Client: How does a nanobody grip a helical patch where small, nonpolar residues lie among lysine, glutamate and arginine? My target is the doublecortin domain of mouse retinitis pigmentosa 1-like 1 protein.

Target sequence: RRLTLVKNGDPRRQQTVVLSHKNTRSLAAFLGKASELLRFPVKQVYTTRGKKVDSLQTLLDGPSVLVCAGNEAFRCLEME

Starting nanobody: EVQLVESGGGLVQPGGSLRLSCAASGFTVSTYSMGWFRQAPGQEREFVAAIYRINGITDYSDSAEGRFTISRDNAKNTVYLQMNSLKPEDTGVYFCARLIWVDWDLYPDVWGQGTQVTVSS

Predicted complex (target, then binder):
């Protein structure tokens, strides 16, 4: 499953990854890896509409673009 | 040389608590993800807990969730596992590990020698 991880408030910082049930143990593990890829502490993921993604199942079955944030508030993506 | 030394294990009654320590040398714990694993006799090592290096998020196995807490003290270069509400099923040798990411998989690349935890009446 292809996902695009976009930094909250900085949509030019993004990474496209392939994710599956077999290589992802938990939402916490996903956040840990997302932090590696984006090089900042990712603590929360949102849909592009600002809905919090709080389960691995939603992550795997949901939208293909995710906004990755630390502790700051969600910011709508500025489409370029 | 990179080394991990666990301590704090022992004999405890069911419902009791223990705090395990993992002292690291040869590297800075904050620059790596760190984890705890355990092994009961005749079983494979199983994941217990991890703390991720960049975001500091903690992760637990289903059996540890709600009872165990992984933490780190960067000033002491040490990782802890606080174990509460211990059950006989928690008996085993507990290992500290330094973790590295290979793609989406966590891989222990350095192990400690382990500390025995026994939960028995």
């Amino acid at each position: 499953r292809r996902l695009t991880l976009v930094k909250n408030g900085d949509p030019r910082r993004q990474q496209t990854v392939v994710l599956s049930h077999k290589n992802t143990r938990s939402l916490a593990a996903f956040l840990g890896k997302a932090s590696e890829l984006l090089r900042f502490p990712v603590k929360q993921v949102y849909t592009t509409r600002g809905k919090k993604v709080d389960s691995l199942q939603t992550l795997l079955d949901g939208p293909s673009v995710l906004v990755c944030a630390g502790n700051e508030a969600f910011r709508c993506l500025e489409m370029e | 040389e990179v080394q991990l030394v666990e301590s704090g294990g022992g004999l405890v009654q069911p419902g009791g608590s223990l705090r395990l320590s993992c002292a690291a040398s040869g590297f800075t714990v904050s620059t790596y993800s760190m984890g705890w694993f355990r092994q009961a006799p005749g079983q494979e090592r199983e994941f217990v807990a991890a703390i991720y290096r960049i975001n500091g998020i903690t992760d637990y196995s289903d059996s540890a969730e709600g009872r165990f807490t992984i933490s780190r003290d960067n000033a002491k270069n040490t990782v802890y596992l606080q174990m509460n509400s211990l059950k006989p099923e928690d008996t085993g040798v507990y290992f500290c590990a330094r973790l590295i990411w290979v793609d989406w998989d966590l891989y222990p690349d350095v192990w400690g020698q382990g500390t025995q935890v026994t939960v028995s009446s």

Consultant: It has to cover the nonpolar surface while accommodating the charges. Every structure and binding effect discussed here is computed, not measured. Numbering is sequential along each chain and follows no antibody scheme.

Client: What do T58M in CDR2 and D103G and W104D in CDR3 do?

Consultant: Computed binding goes up, making this the best design so far. Binder W104 lay against target V17, L19, F30 and their neighbours, whereas aspartate only grazes the surface. G103 loses a backbone hydrogen bond to target K33, and position 58 stays peripheral. These contacts don't explain the gain.

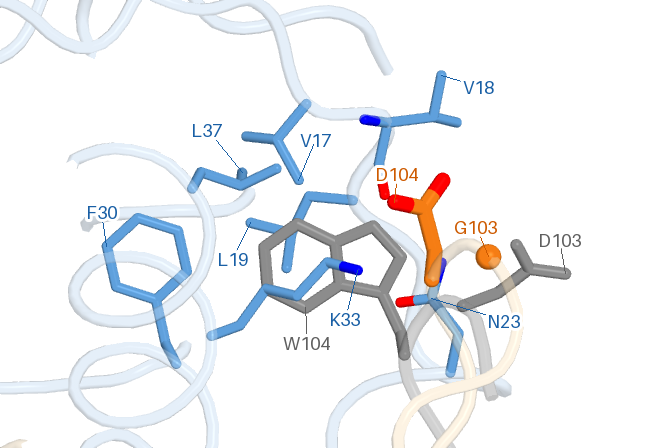
W104D and D103G near target V17, L19, F30 and K33, with old side chains gray, new ones orange and target residues blue. Dashes in these pictures mark polar contacts in a single prediction; the text goes by what most predictions agree on, which may be fewer bonds.

Client: From there, what about I57A, W101F and D104W?

Consultant: Predicted binding is unchanged, so the swaps aren't kept. Tryptophan regains its broad hydrophobic contact and F101 still meets target K33 and E36, but A57 no longer reaches target L31 and K43. Gains and losses may cancel.

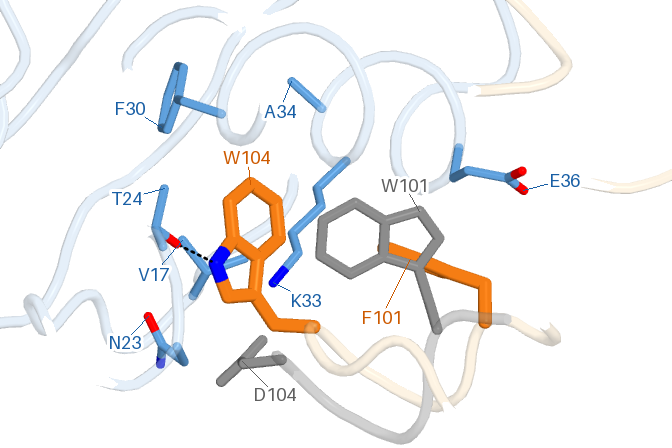
D104W and W101F with target V17, F30, K33 and E36.

Client: And Y52I, W101R and D104Q?

Consultant: That variant ranks far worse, with no reliable binding mode. Binder Y52 covered target A28, A29 and G32, while W101 lay along target K33 and E36. Losing both rings plausibly removes important packing.

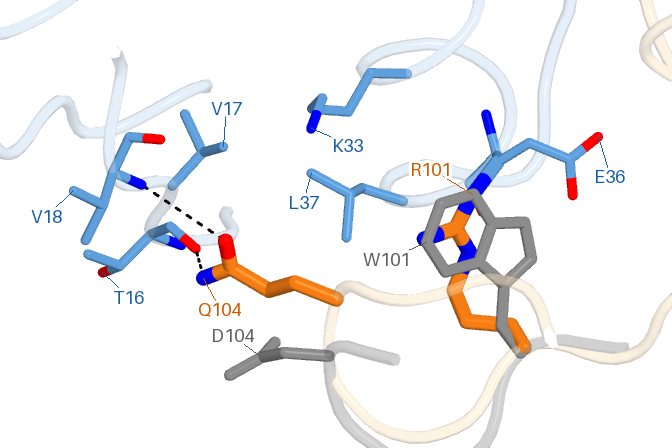
D104Q and W101R near target V17, K33 and E36, with the old binder overlaid on the new pose.

Client: Suppose CDR2 takes Y52F and I57L.

Consultant: The pair is predicted to be harmless, but isn't adopted. F52 covers the same small target residues, suggesting that the hydroxyl is dispensable. L57 keeps contact with target L31 while giving up A28 and K43.

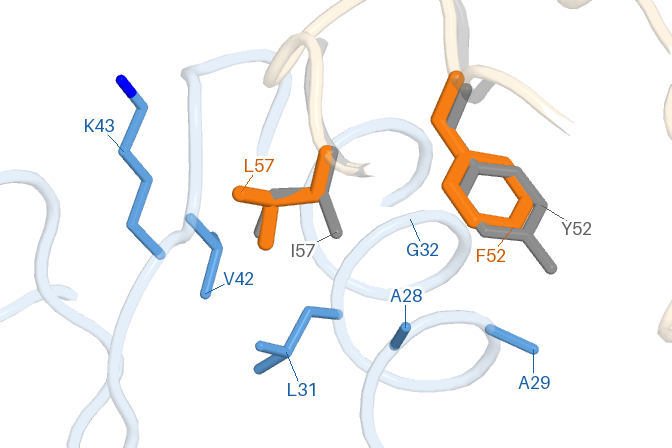
Y52F and I57L with target A28, A29, L31 and G32.

Client: How do I54L and D104G fare?

Consultant: Predicted binding is slightly improved, and both carry forward. L54 stays against target S35 and E36 but leaves F40 and P41. G104 makes no lasting contact, yet binder W101 now reaches target L37, and binder D105 forms a salt bridge with target K33. Glycine may let CDR3 settle differently, though neither swap is isolated.

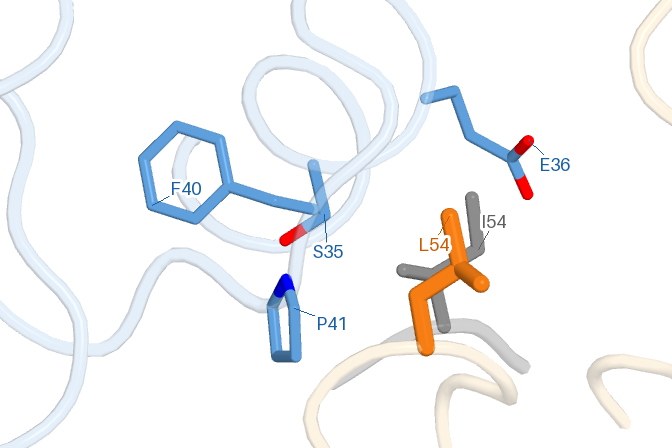
I54L with target S35, E36, F40 and P41.

Client: What about W101F with G104W?

Consultant: It ranks about the same, so the best design so far stands. W104 spreads over target V17, L19 and F30 and hydrogen-bonds to T24, while position 101 loses target L37 and binder D105 loses its salt bridge. More contact at 104 doesn't guarantee better predicted binding.

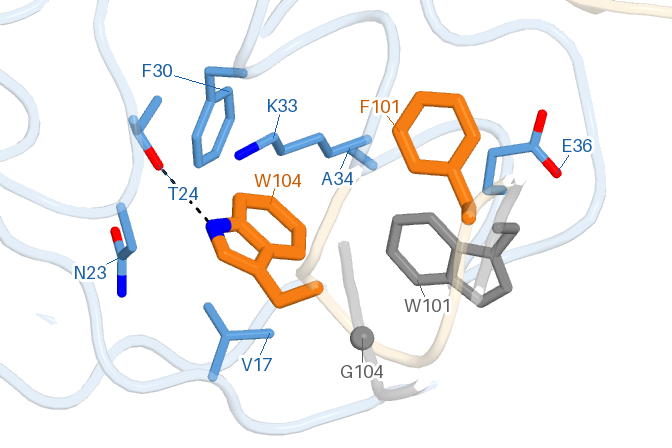
G104W and W101F with target V17, T24, F30 and K33.

Client: And S33Y in CDR1, together with D59M and D105Y?

Consultant: Computed binding goes down sharply, and the nanobody's placement becomes uncertain. Binder D59 paired with target R25 and hydrogen-bonded to S26, while D105 paired with target K33. Neither replacement supplies that charge. Tyrosine also adds bulk where binder S33 only brushed target E36.

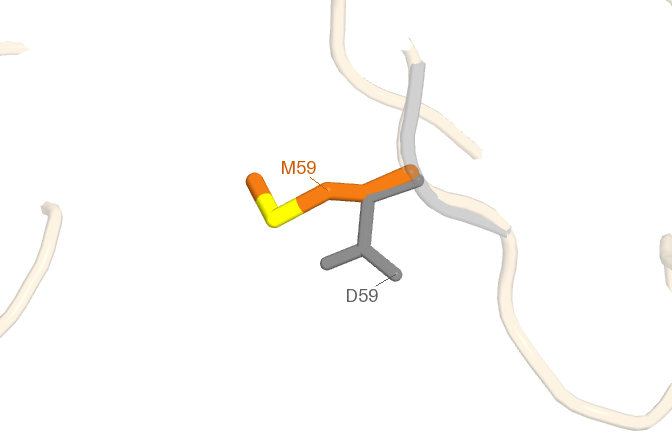
D59M, with the old binder overlaid on the new pose and no target residue close enough to draw.

Client: What happens with Y52E, L54R and W101H?

Consultant: They are expected to reduce affinity greatly, and no dependable complex emerges. All three original side chains rested on the target helix, so charged or more polar replacements probably cover it poorly.

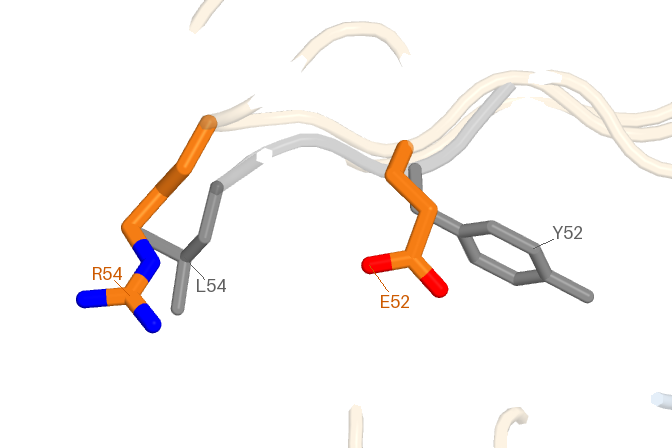
Y52E and L54R, with the old binder overlaid on the new pose and no target residue within drawing range.

Client: How about M58T and G104D?

Consultant: Computed binding holds level, and neither is retained. Either residue at 58 merely skims target A28. D104 gains a backbone hydrogen bond to target K33, and binder W101 hydrogen-bonds to target E36, perhaps offsetting the lost salt bridges from binder D59 and D105.

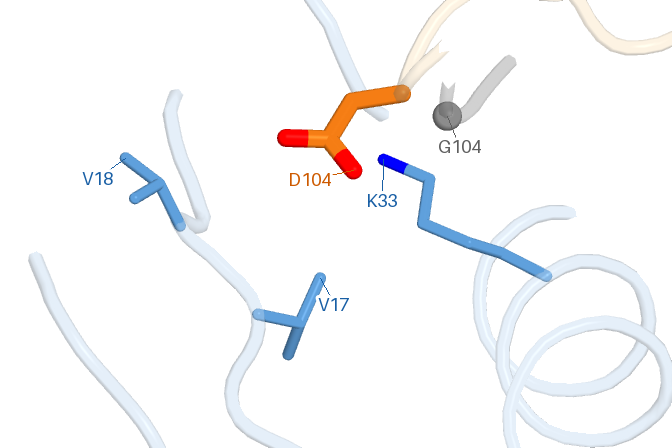
G104D with target V17, V18 and K33.

Client: What of L54N, I57M and L106K?

Consultant: They are predicted to be very harmful, leaving the docking unresolved. Asparagine puts a polar amide where L54 lay against target S35 and E36, and methionine alters the side chain that met target A28 and L31. Binder L106 had little contact, but any of the three could contribute.

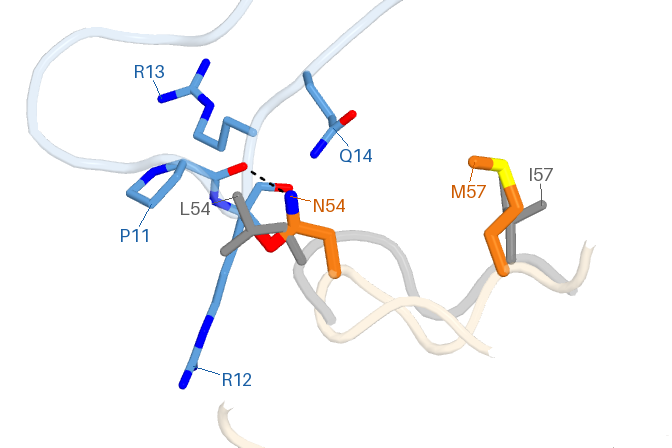
L54N and I57M near target P11, R12, R13 and Q14, with the old binder overlaid on the new pose.

Client: And M58W, D59N and W101K?

Consultant: This ranks far worse, without a trustworthy structure. N59 lacks the charge that complemented target R25, and K101 replaces a ring beside target K33 with a like charge. Both are plausible causes.

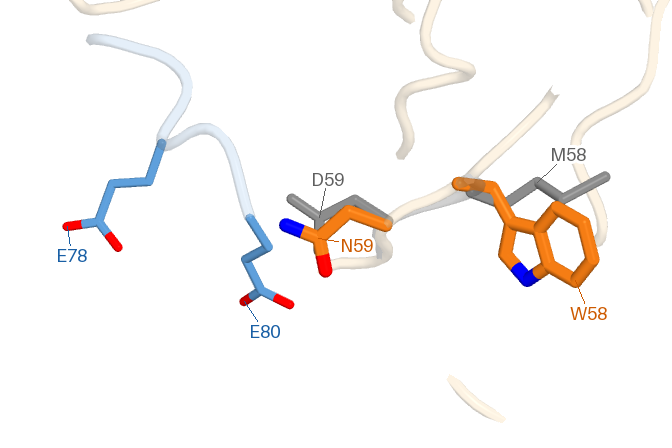
D59N and M58W near target E78 and E80, with the old binder overlaid on the new pose.

Client: What do N55T and Y107E give?

Consultant: Predicted binding is greatly reduced, and the new contacts are uncertain. Binder N55 hydrogen-bonded to target S35 and the backbone of L31 and V42, a network that shorter threonine probably can't reproduce. Binder Y107 had no persistent contact, which points toward N55T without proving it responsible.

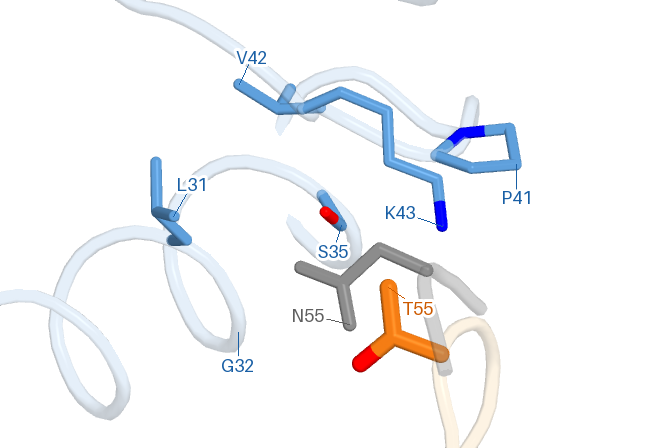
N55T with target L31, S35, P41 and V42.

Client: Suppose Y52I comes with D105H.

Consultant: Computed binding falls steeply, with no convincing arrangement. Branched isoleucine lacks the flat face that Y52 laid over target A28, A29 and G32, and histidine gives up the negative charge facing target K33. Their effects can't be separated here.

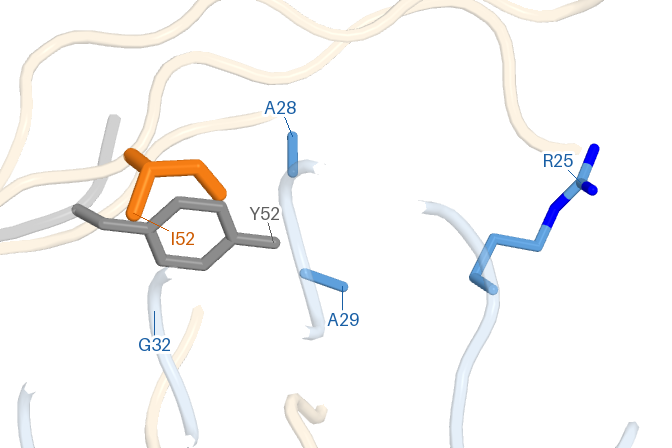
Y52I with target R25, A28, A29 and G32.

Client: And Y52E with N55W?

Consultant: The pair is predicted to be strongly harmful, and the binding geometry is in doubt. It removes both the ring on the target helix and the amide bonded to the target backbone. Tryptophan may also be too large for the space beside target P41.

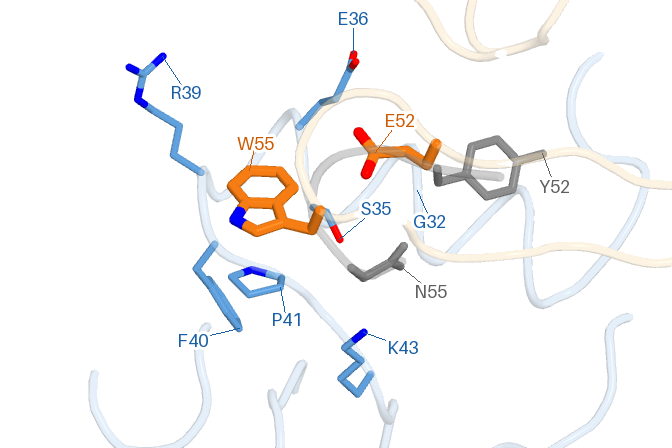
N55W and Y52E with target G32, S35, F40 and P41.

Client: What about Y52H, N55L and M58W?

Consultant: That also ranks far worse and can't be placed reliably. Leucine is close to asparagine in size, but its side chain can't hydrogen-bond to target L31 or V42. Histidine offers a smaller, more polar ring at 52, and the role of W58 is unclear.

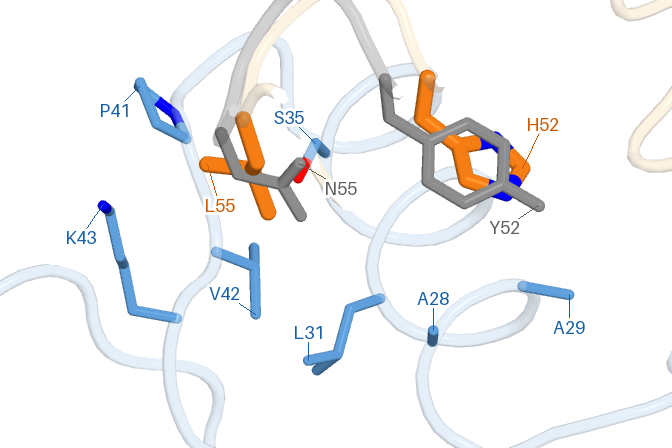
N55L and Y52H with target A28, L31, S35 and V42.

Client: How do D59E and W101N compare?

Consultant: They are expected to reduce affinity substantially, with no well-defined complex. Glutamate keeps the charge, but its extra length may spoil the fit at target R25 and S26. Asparagine probably can't replace the ring's packing against target K33, E36 and L37.

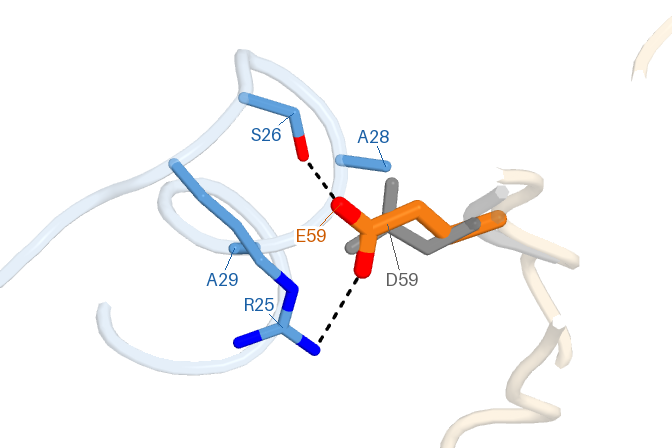
D59E with target R25, S26, A28 and A29.

Client: What about W101F with D105N?

Consultant: Predicted binding is improved, and this becomes the best design so far. F101 keeps contact with target K33, E36 and L37 using a smaller ring, while N105 trades the salt bridge to K33 for a hydrogen bond. Earlier variants containing W101F ranked level, so D105N or the combination may matter, but those variants carried other swaps too.

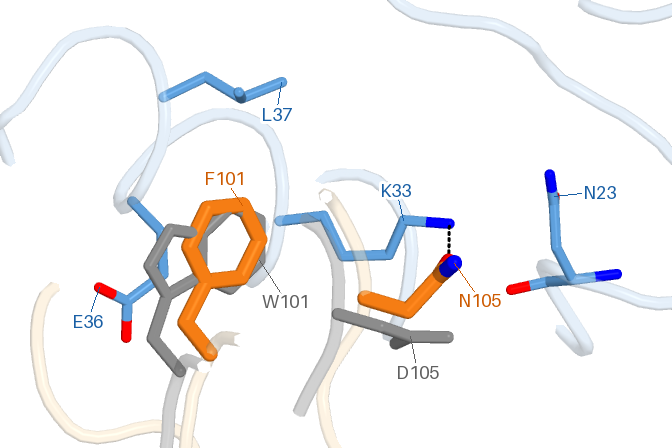
W101F and D105N with target N23, K33, E36 and L37.

Client: And L54I with I57A?

Consultant: Computed binding goes down. I54 regains target F40 and P41, but A57 loses target L31 and scarcely reaches A28, and binder N55 loses its bond to target S35. I57A was tolerated in another combination, so the cost may depend on context or on reversing I54L.

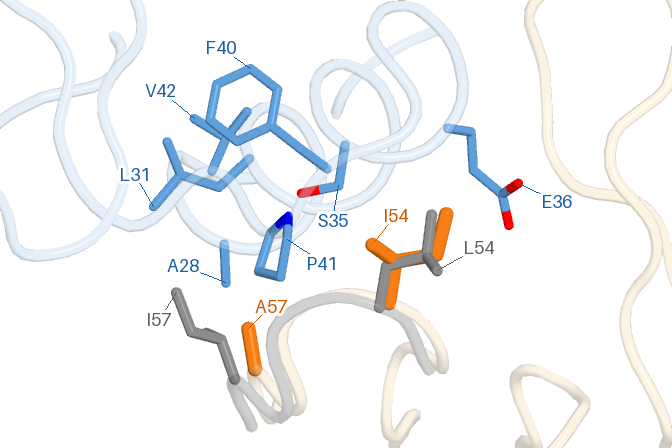
L54I and I57A with target A28, L31, S35 and P41.

Client: What do L54N and D59Y do?

Consultant: The variant ranks far worse and yields no credible placement. Asparagine replaces a nonpolar contact with target S35 and E36, while tyrosine puts a bulky, neutral ring where aspartate engaged target R25 and S26. Either mismatch could be responsible.

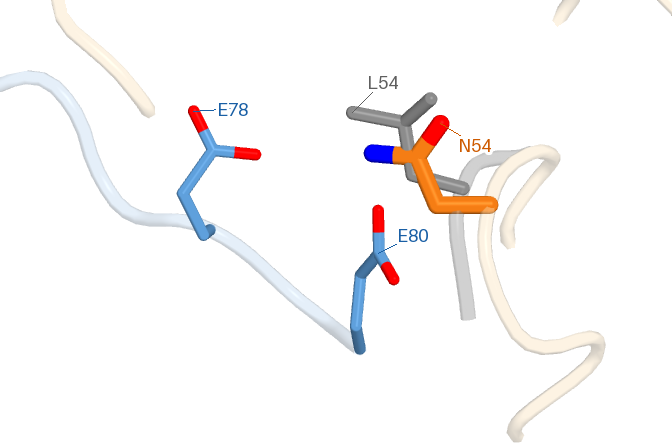
L54N near target E78 and E80, with the old binder overlaid on the new pose.

Client: Which design is best overall?

Consultant: The one carrying I54L, T58M, W101F, D103G, W104G and D105N relative to the start. It ranks far better than the starting nanobody, and its interface is predicted with moderate confidence.

Final sequence: EVQLVESGGGLVQPGGSLRLSCAASGFTVSTYSMGWFRQAPGQEREFVAAIYRLNGIMDYSDSAEGRFTISRDNAKNTVYLQMNSLKPEDTGVYFCARLIFVGGNLYPDVWGQGTQVTVSS

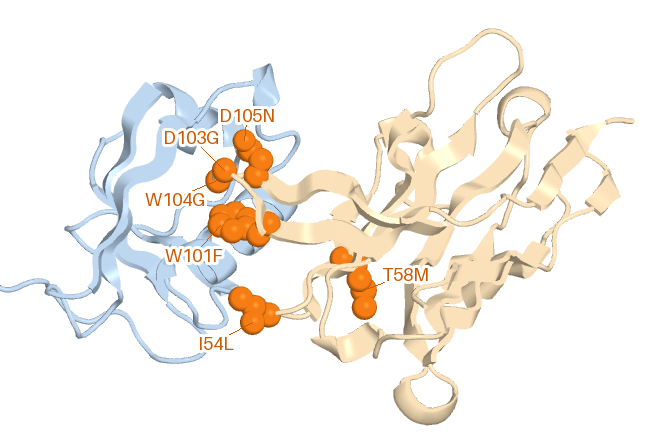
The whole final complex, with the target pale blue, the binder pale orange and side chains that differ from the start as orange spheres.

Client: So what does this target want from a binder?

Consultant: The predictions favor a CDR2 that combines packing with precise polar contacts. That means tyrosine or phenylalanine at 52 over target A28, A29 and G32, leucine at 54 against target S35 and E36, and isoleucine or leucine at 57 by target L31. Binder N55 bonds to the target backbone, and D59 meets target R25 and S26. Binder R53 pairs with target E36 and framework F47 rests on target R25, though neither is varied.

In CDR3, they favor phenylalanine or tryptophan at 101 across target K33, E36 and L37, with N105 alongside F101 as a hydrogen-bond partner for K33. Glycine suffices at binder 103 and 104, and position 58 contributes little contact.

They argue against polar or charged replacements at binder 54 and 101, losing the benzene ring at 52, and replacing N55 or D59. Because these swaps come in groups, each single-position preference remains an inference.